User: What is the target, and where does this 93-residue minibinder sit on it?

Target: MFLSAQELQRVKQILRTHVPTLTVWAFGSRVHGRHLKPFSDLDLALITATELPWDKYTALKEAFSESDLPFRVDIIDWFTTSAHFRAIIQQEYCLIQTPGVTE

Starting binder: SRRRRRANLELAKLLYKVIFGNDDYTDEELEKLAEYAEEAVESYKRTGDARKVLEQLLDLIVFKGKYQFGVEAVDYDVEAAYQIFLAHLEANQ

Folding the sequences together gives this model.
């Protein structure tokens, strides 16, 4: 994945704080490296079985926005993601978080 | 209420046109945006921050447009969207 170990640790900390029960995948240019720029977004898919509530979505977006990360973090809700984009994401992703797994 | 539901549907239509540059929405897309409009109004009631709530709403609409509806946002006028939202809050409170 195309981000520093320090940046990845911050992302994991925020996710564990806000959505500890969700599987989370990274996708996009920071995973496959194509068209990657220094400040390319980090794209995260929250693997949801029901639509992510407004309050959770906005709290998570705000947490990333207020962090010291040098890039934006885009968050998608798997439940409401089209079959077309699900297929694209499933071809090239990195597992970032699993629920209930202690490491 | 039916009055508030109708108002949220009208807000959804206006925001869709501003954000996506057309009015080719389906009934399902419009209903979903009206749900988000209701959530935004409730968030405004809790926070009192219309600008922040609108920016959160715009971010969500752009995101759902791309990954759920398959439509891309244009380089839209954020201030126009904000004035539309303010008018909605004023008329429906």
């Amino acid at each position: 994945m195309f981000l520093s170990a320090q940046e990845l640790q911050r992302v994991k900390q925020i996710l564990r704080t806000h959505v500890p029960t969700l599987t989370v995948w990274a996708f996009g240019s920071r995973v496959h490296g194509r068209h990657l720029k220094p400040f390319s977004d980090l794209d995260l898919a929250l693997i949801t079985a029901t639509e992510l509530p407004w309050d959770k979505y906005t709290a998570l977006k705000e947490a990333f926005s207020e962090s010291d990360l040098p890039f934006r973090v885009d968050i998608i809700d798997w439940f409401t993601t089209s079959a077309h984009f699900r297929a694209i994401i499933q071809q090239e992703y990195c597992l970032i978080q699993t629920p209930g797994v202690t490491e | 209420s039916r009055r508030r539901r109708r108002a949220n549907l009208e807000l959804a239509k206006l925001l869709y046109k501003v954000i996506f540059g057309n009015d080719d929405y389906t009934d399902e897309e419009l209903e979903k945006l009206a749900e988000y409009a209701e959530e935004a109004v409730e968030s405004y009631k809790r926070t009192g921050d219309a600008r922040k709530v609108l920016e959160q709403l715009l971010d969500l609409i752009v995101f759902k447009g791309k990954y759920q509806f398959g439509v891309e946002a244009v380089d839209y006028d954020v201030e126009a969207a904000y004035q539309i939202f303010l008018a909605h809050l004023e008329a429906n409170q």

Model: It is a polymerase beta nucleotidyltransferase domain-containing protein from Pseudomonadota. The binder's second and third helices face a site spanning the target's helical Trp54 to Glu62, its strand from Asp74 to Asp77, and nearby residues including Glu51, Thr80 and Phe85. All structures and outcomes here are computed, not measured.

User: With the starting binder as the baseline, take Lys52 to Tyr. This third-helix lysine forms a salt bridge with target Glu62. Would the candidate bind weaker or stronger?

Model: Much weaker, the prediction says. No reliable binding arrangement emerges, possibly because tyrosine cannot replace the charge pairing.

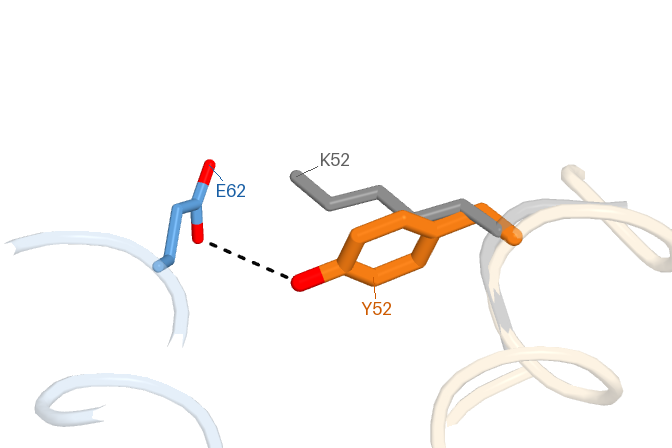
Binder Lys52 to Tyr near target Glu62, with the old side chain gray, the new one orange and target residues blue. These views use one predicted model apiece and draw its polar contacts as dashes; some don't hold up in repeat predictions, and the text doesn't count them.

User: Gln68, on the same helix, rests against target Thr80. Tell me whether Gln68 to Asn gains or loses affinity.

Model: It loses a great deal of predicted affinity, and its placement becomes uncertain. Holding the amide closer to the backbone may fit poorly beside the target's loop.

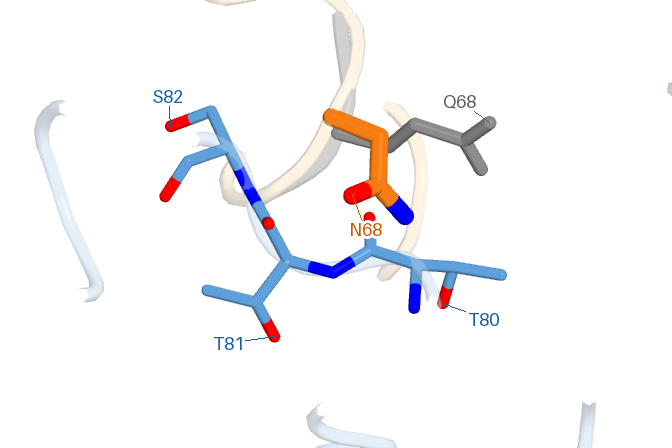
Gln68 to Asn, with target Thr80, Thr81 and Ser82.

User: Third-helix Leu60 lies against target Trp54 and Tyr57. Which direction does affinity move with Leu60 to Gln?

Model: Sharply downward in the model, with no dependable complex. A polar amide probably suits those aromatic rings less than leucine does.

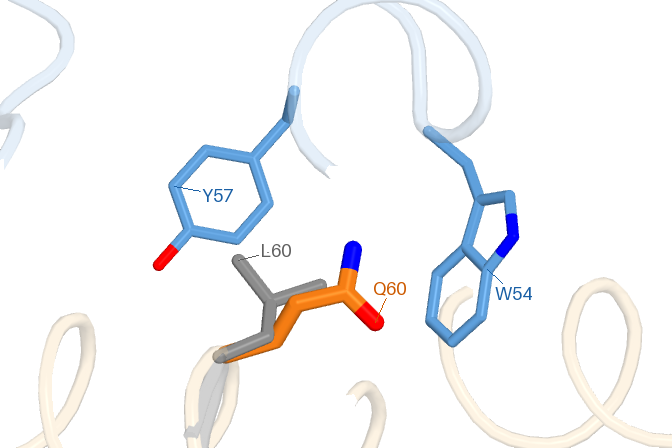
Leu60 to Gln, with target Trp54 and Tyr57.

User: Glu39, on the second helix, leans on target Trp54. Tighter or looser after Glu39 to Trp?

Model: Far looser, as predicted. The binder finds no convincing position, perhaps because the bulky ring crowds the target's tryptophan.

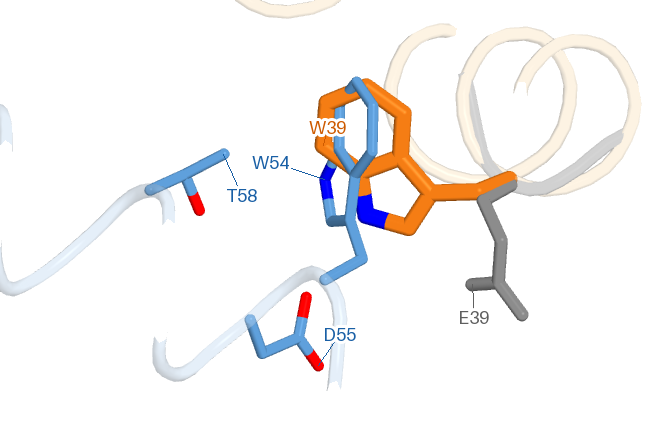
Glu39 to Trp, with target Trp54, Asp55 and Thr58.

User: Third-helix Gln56 contacts target Trp54 and Thr58. Would the Gln56 to His candidate bind weaker or stronger?

Model: Much weaker, by prediction, with its docking unresolved. A rigid ring may not fit where flexible glutamine does.

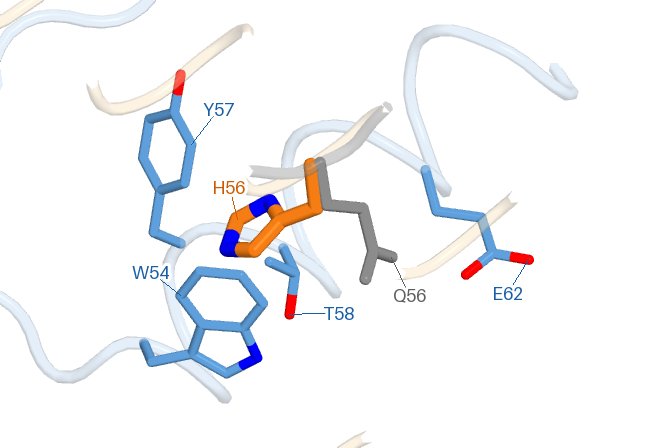
Gln56 to His, with target Trp54, Tyr57, Thr58 and Glu62.

User: Back to Leu60, against target Trp54 and Tyr57. Does Leu60 to Trp gain or lose affinity?

Model: It is predicted to lose heavily, and no trustworthy complex forms. Being hydrophobic is apparently not enough; size seems to matter too.

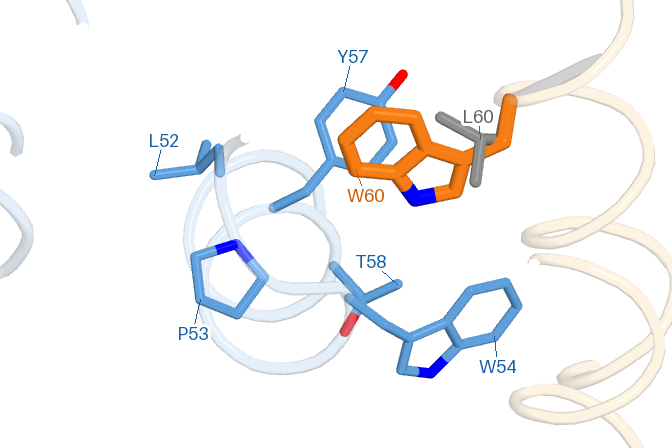
Leu60 to Trp, with target Trp54, Tyr57 and Thr58.

User: Third-helix Leu57 also touches target Trp54. Which way does affinity move with Leu57 to Met?

Model: Steeply downward in the prediction, leaving the binder's position in doubt. Even this conservative mutation may lose a fit that depends on leucine's branched shape.

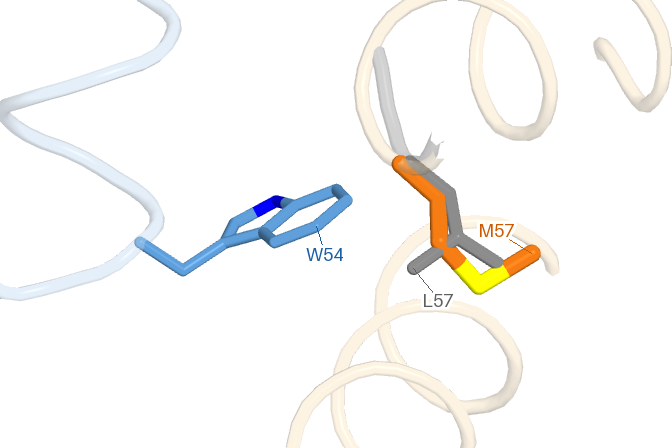
Leu57 to Met, with target Trp54.

User: Tighter or looser after Leu60 to Ser, at that contact with target Trp54 and Tyr57?

Model: Predicted binding is far looser, with no settled arrangement. Serine probably leaves a gap. Together with glutamine and tryptophan, it suggests a need for a medium-sized nonpolar side chain.

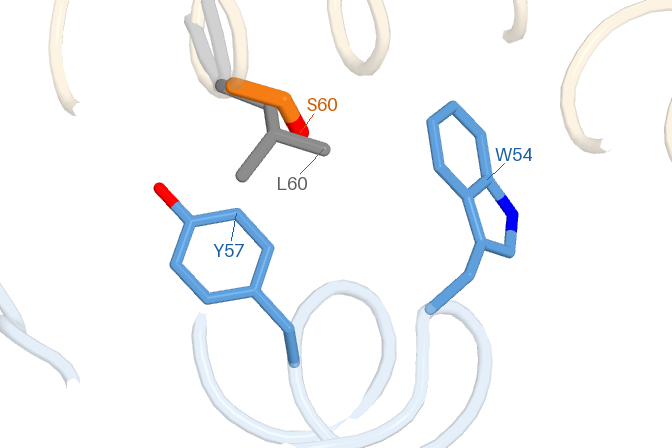
Leu60 to Ser, with target Trp54 and Tyr57.

User: Second-helix Tyr36 hydrogen-bonds to target Glu51. Would Tyr36 to Asn bind weaker or stronger?

Model: Weaker, the model suggests. Asparagine only grazes target Trp54 and seems too short to reach Glu51. Binder Lys64 also loses its salt bridge to target Asp77 and its hydrogen bond to Thr80.

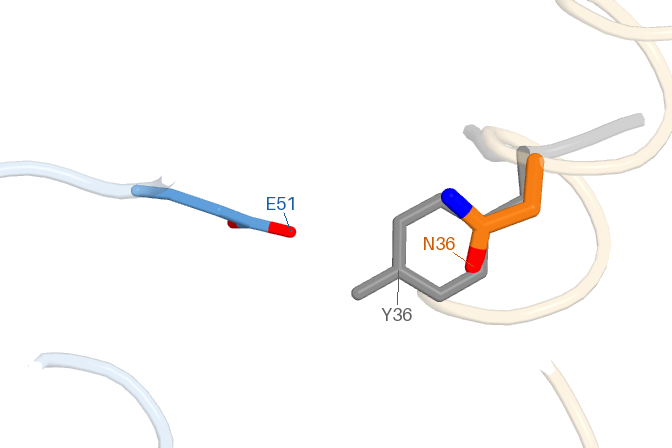
Tyr36 to Asn, with target Glu51.

User: Second-helix Arg46 makes a salt bridge with target Asp55. Does Arg46 to Ala gain or lose affinity?

Model: Neither; predicted affinity is about unchanged. Alanine makes no lasting target contact, so the bridge appears dispensable here. The baseline stays.

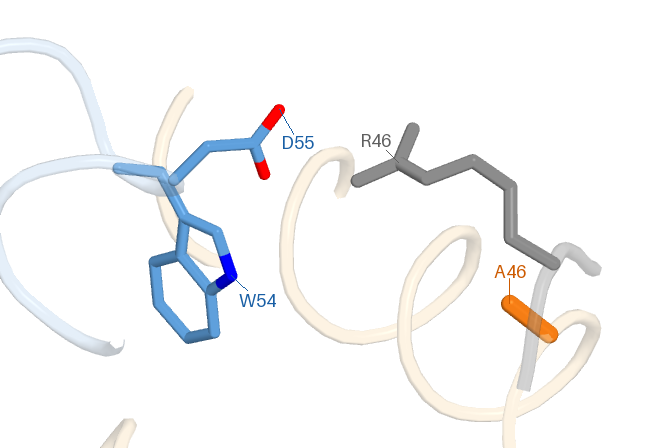
Arg46 to Ala, with target Trp54 and Asp55.

User: Which direction does affinity move with Glu39 to Asp, where the glutamate meets target Trp54?

Model: Downward, as computed. Aspartate still touches Trp54, but binder Lys64 loses its salt bridge to target Glu51. The charge is the same, so length may matter.

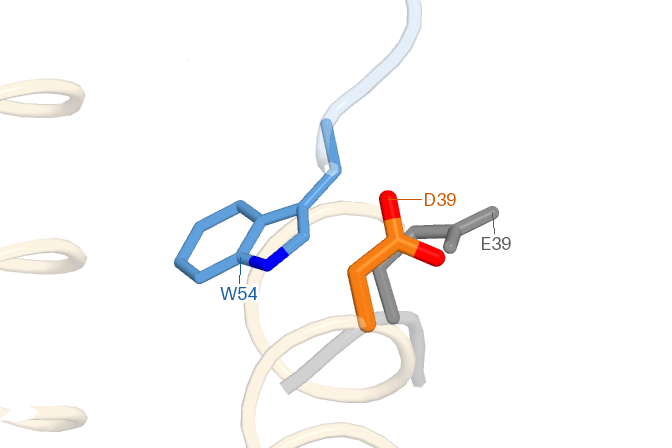
Glu39 to Asp, with target Trp54.

User: Second-helix Glu42 has no consistent contact with the target. Tighter or looser after Glu42 to Lys?

Model: Tighter, by prediction, and this candidate becomes the baseline. Lysine makes no stable contact either, so contacts don't explain it. The charge reversal might suit the site's many acidic residues from a distance.

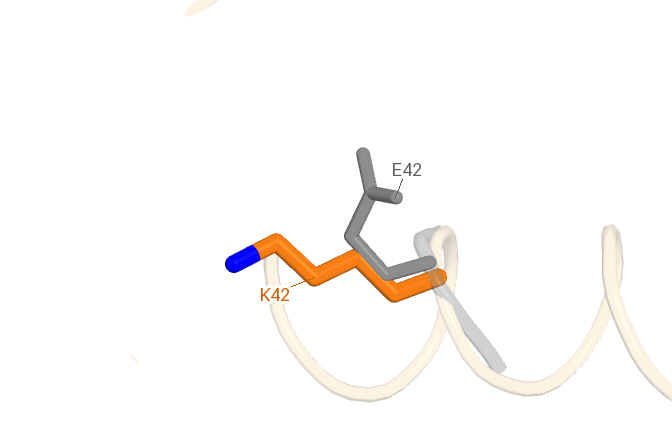
Glu42 to Lys, with no target residue close enough to draw.

User: Would Gln68 to Gly, removing the side chain that rests on target Thr80, bind weaker or stronger?

Model: Much stronger, the model predicts, so Gly68 joins Lys42 in the baseline. Glycine just brushes target Thr80 and Ser82, while binder Tyr36 now packs against target Glu51, and binder Lys64 against Thr80. Having no side chain may let the binder settle closer, which asparagine would not allow.

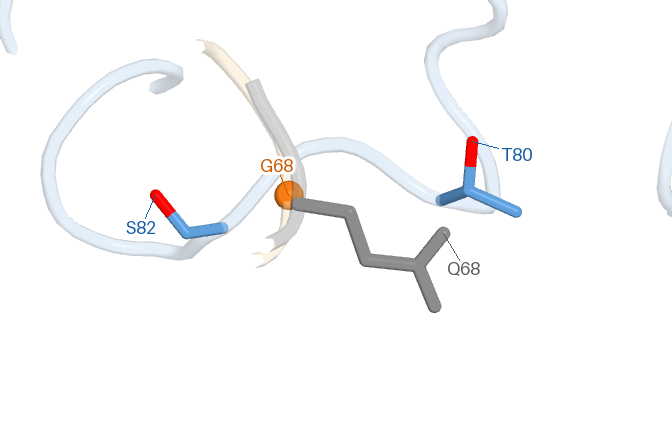
Gln68 to Gly, with target Thr80 and Ser82.

User: Tell me whether Glu39 to Leu, again at the contact with target Trp54, gains or loses affinity.

Model: It loses a lot of predicted affinity, although leucine still lies against Trp54. The contacts leave this unexplained. Given tryptophan and aspartate, glutamate's combination of reach and charge may be what counts.

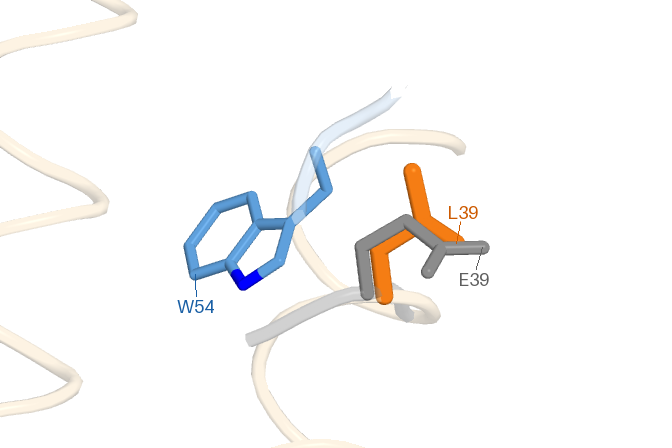
Glu39 to Leu, with target Trp54.

User: Which way does affinity move with Arg46 to Asn, replacing the partner of target Asp55?

Model: Downward in the model. Asparagine holds no target contact, and binder Tyr36 stops packing against target Glu51. Alanine drops the same bridge harmlessly on the earlier baseline, so asparagine's poorer fit in a helix may be responsible.

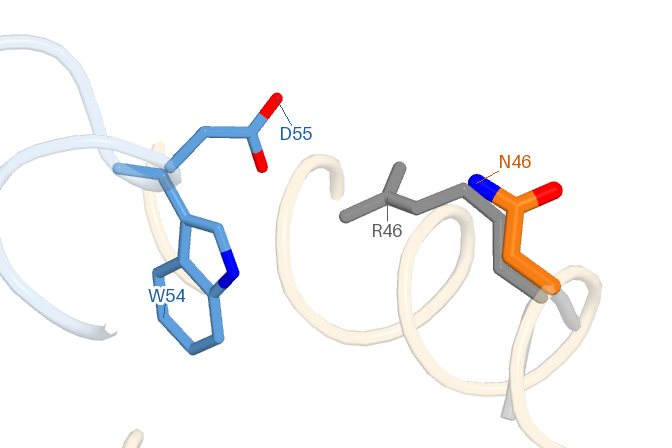
Arg46 to Asn, with target Trp54 and Asp55.

User: In the current baseline, third-helix Phe63 sits against target Asp74. Tighter or looser after Phe63 to Asn?

Model: Tighter, as computed, and the mutation enters the baseline. Asparagine hydrogen-bonds to target Asp74 and the backbone of Ile75, and binder Tyr67 gains a hydrogen bond to Asp74. An amide can likely satisfy polar groups on this strand that a phenyl ring only covers.

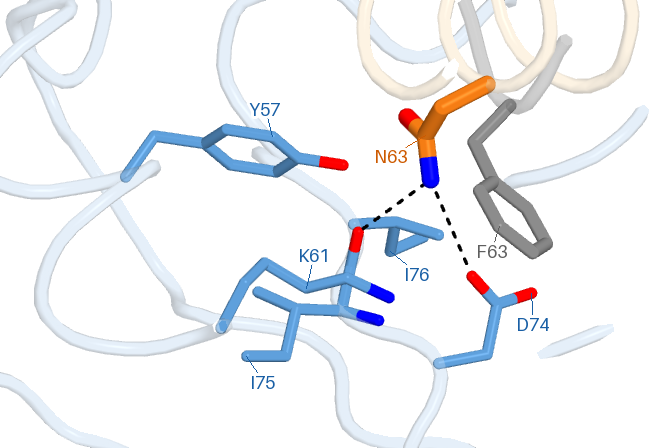
Phe63 to Asn, with target Tyr57, Lys61, Asp74, Ile75 and Ile76.

User: Would Leu57 to Tyr, at the leucine touching target Trp54, bind weaker or stronger?

Model: Far weaker, by prediction, with no credible docking. As with methionine, the inference is that this spot needs leucine's compact shape.

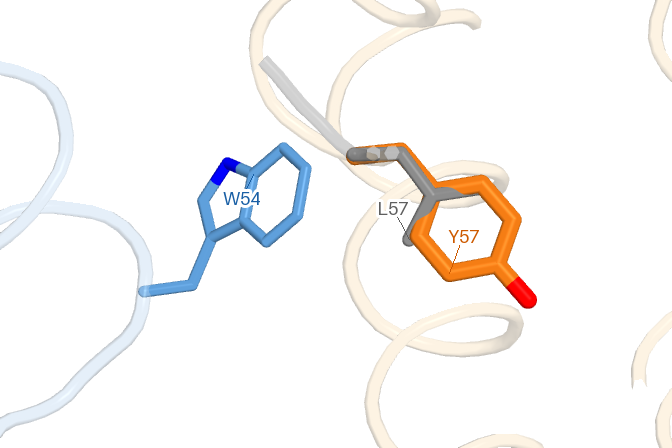
Leu57 to Tyr, with target Trp54.

User: Third-helix Lys66 only skims target Phe85. Does Lys66 to Tyr gain or lose affinity?

Model: It loses much of its predicted affinity. The binder docks differently, and tyrosine finds no steady partner. The lysine's faint contact doesn't account for so large an effect.

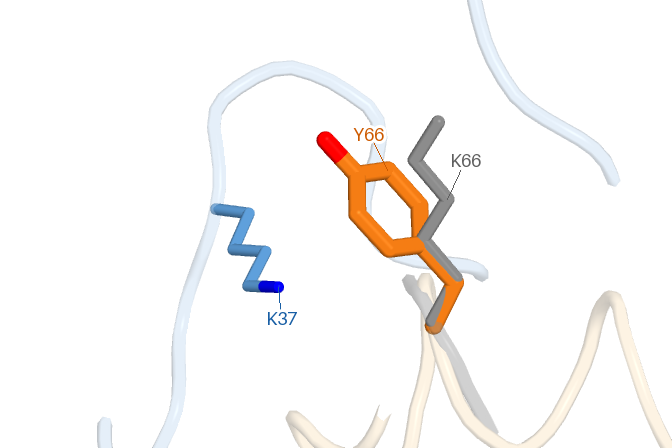
Lys66 to Tyr, with target Lys37.

User: Third-helix Tyr67 packs against target Phe27, Ile76 and Phe85, hydrogen-bonds to Asp74, and bonds through its backbone to Ser82. Which direction does affinity move with Tyr67 to Lys?

Model: Far downward, the model says. Lysine forms a salt bridge with target Asp74 and keeps the Ile76, Phe85 and Ser82 contacts, but loses Phe27. A charge pair probably cannot make up for a ring filling this hydrophobic patch.

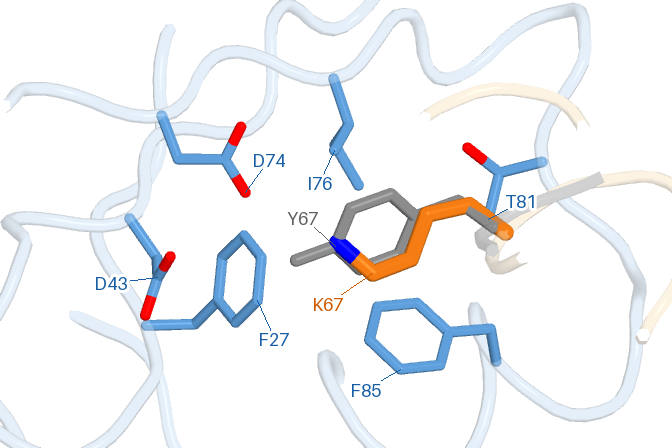
Tyr67 to Lys, with target Phe27, Asp43, Asp74, Ile76 and Phe85.

User: Which design is best overall?

Model: The one carrying Glu42 to Lys, Gln68 to Gly and Phe63 to Asn. It is predicted to bind far better than the start, with a confidently modelled interface.

Final binder: SRRRRRANLELAKLLYKVIFGNDDYTDEELEKLAEYAEEAVKSYKRTGDARKVLEQLLDLIVNKGKYGFGVEAVDYDVEAAYQIFLAHLEANQ

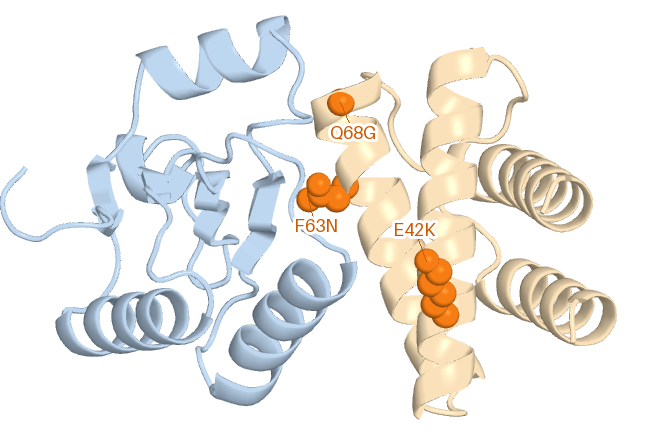
The final complex, with the target pale blue, the binder pale orange and side chains that differ from the start as orange spheres.

User: What does this target want from a binder?

Model: The predictions favor a close fit around target Trp54, supplied by binder Leu57, Leu60, Gln56 and Glu39. They also favor an aromatic ring at binder position 67 against target Phe27, Ile76 and Phe85, a small amide at 63 for target Asp74 and the Ile75 backbone, and glycine at 68 beside the target's Thr80 loop.

Around these, they favor keeping binder Tyr36 for target Glu51, Lys52 for target Glu62, and lysines at 42 and 66. Binder Lys64 bridges target Glu51 and Asp77, though no candidate tests it directly.

They argue against adding bulky rings near target Trp54, reshaping either leucine, putting asparagine at binder position 36, 46 or 68, and trading the binder's Tyr67 ring for a salt bridge.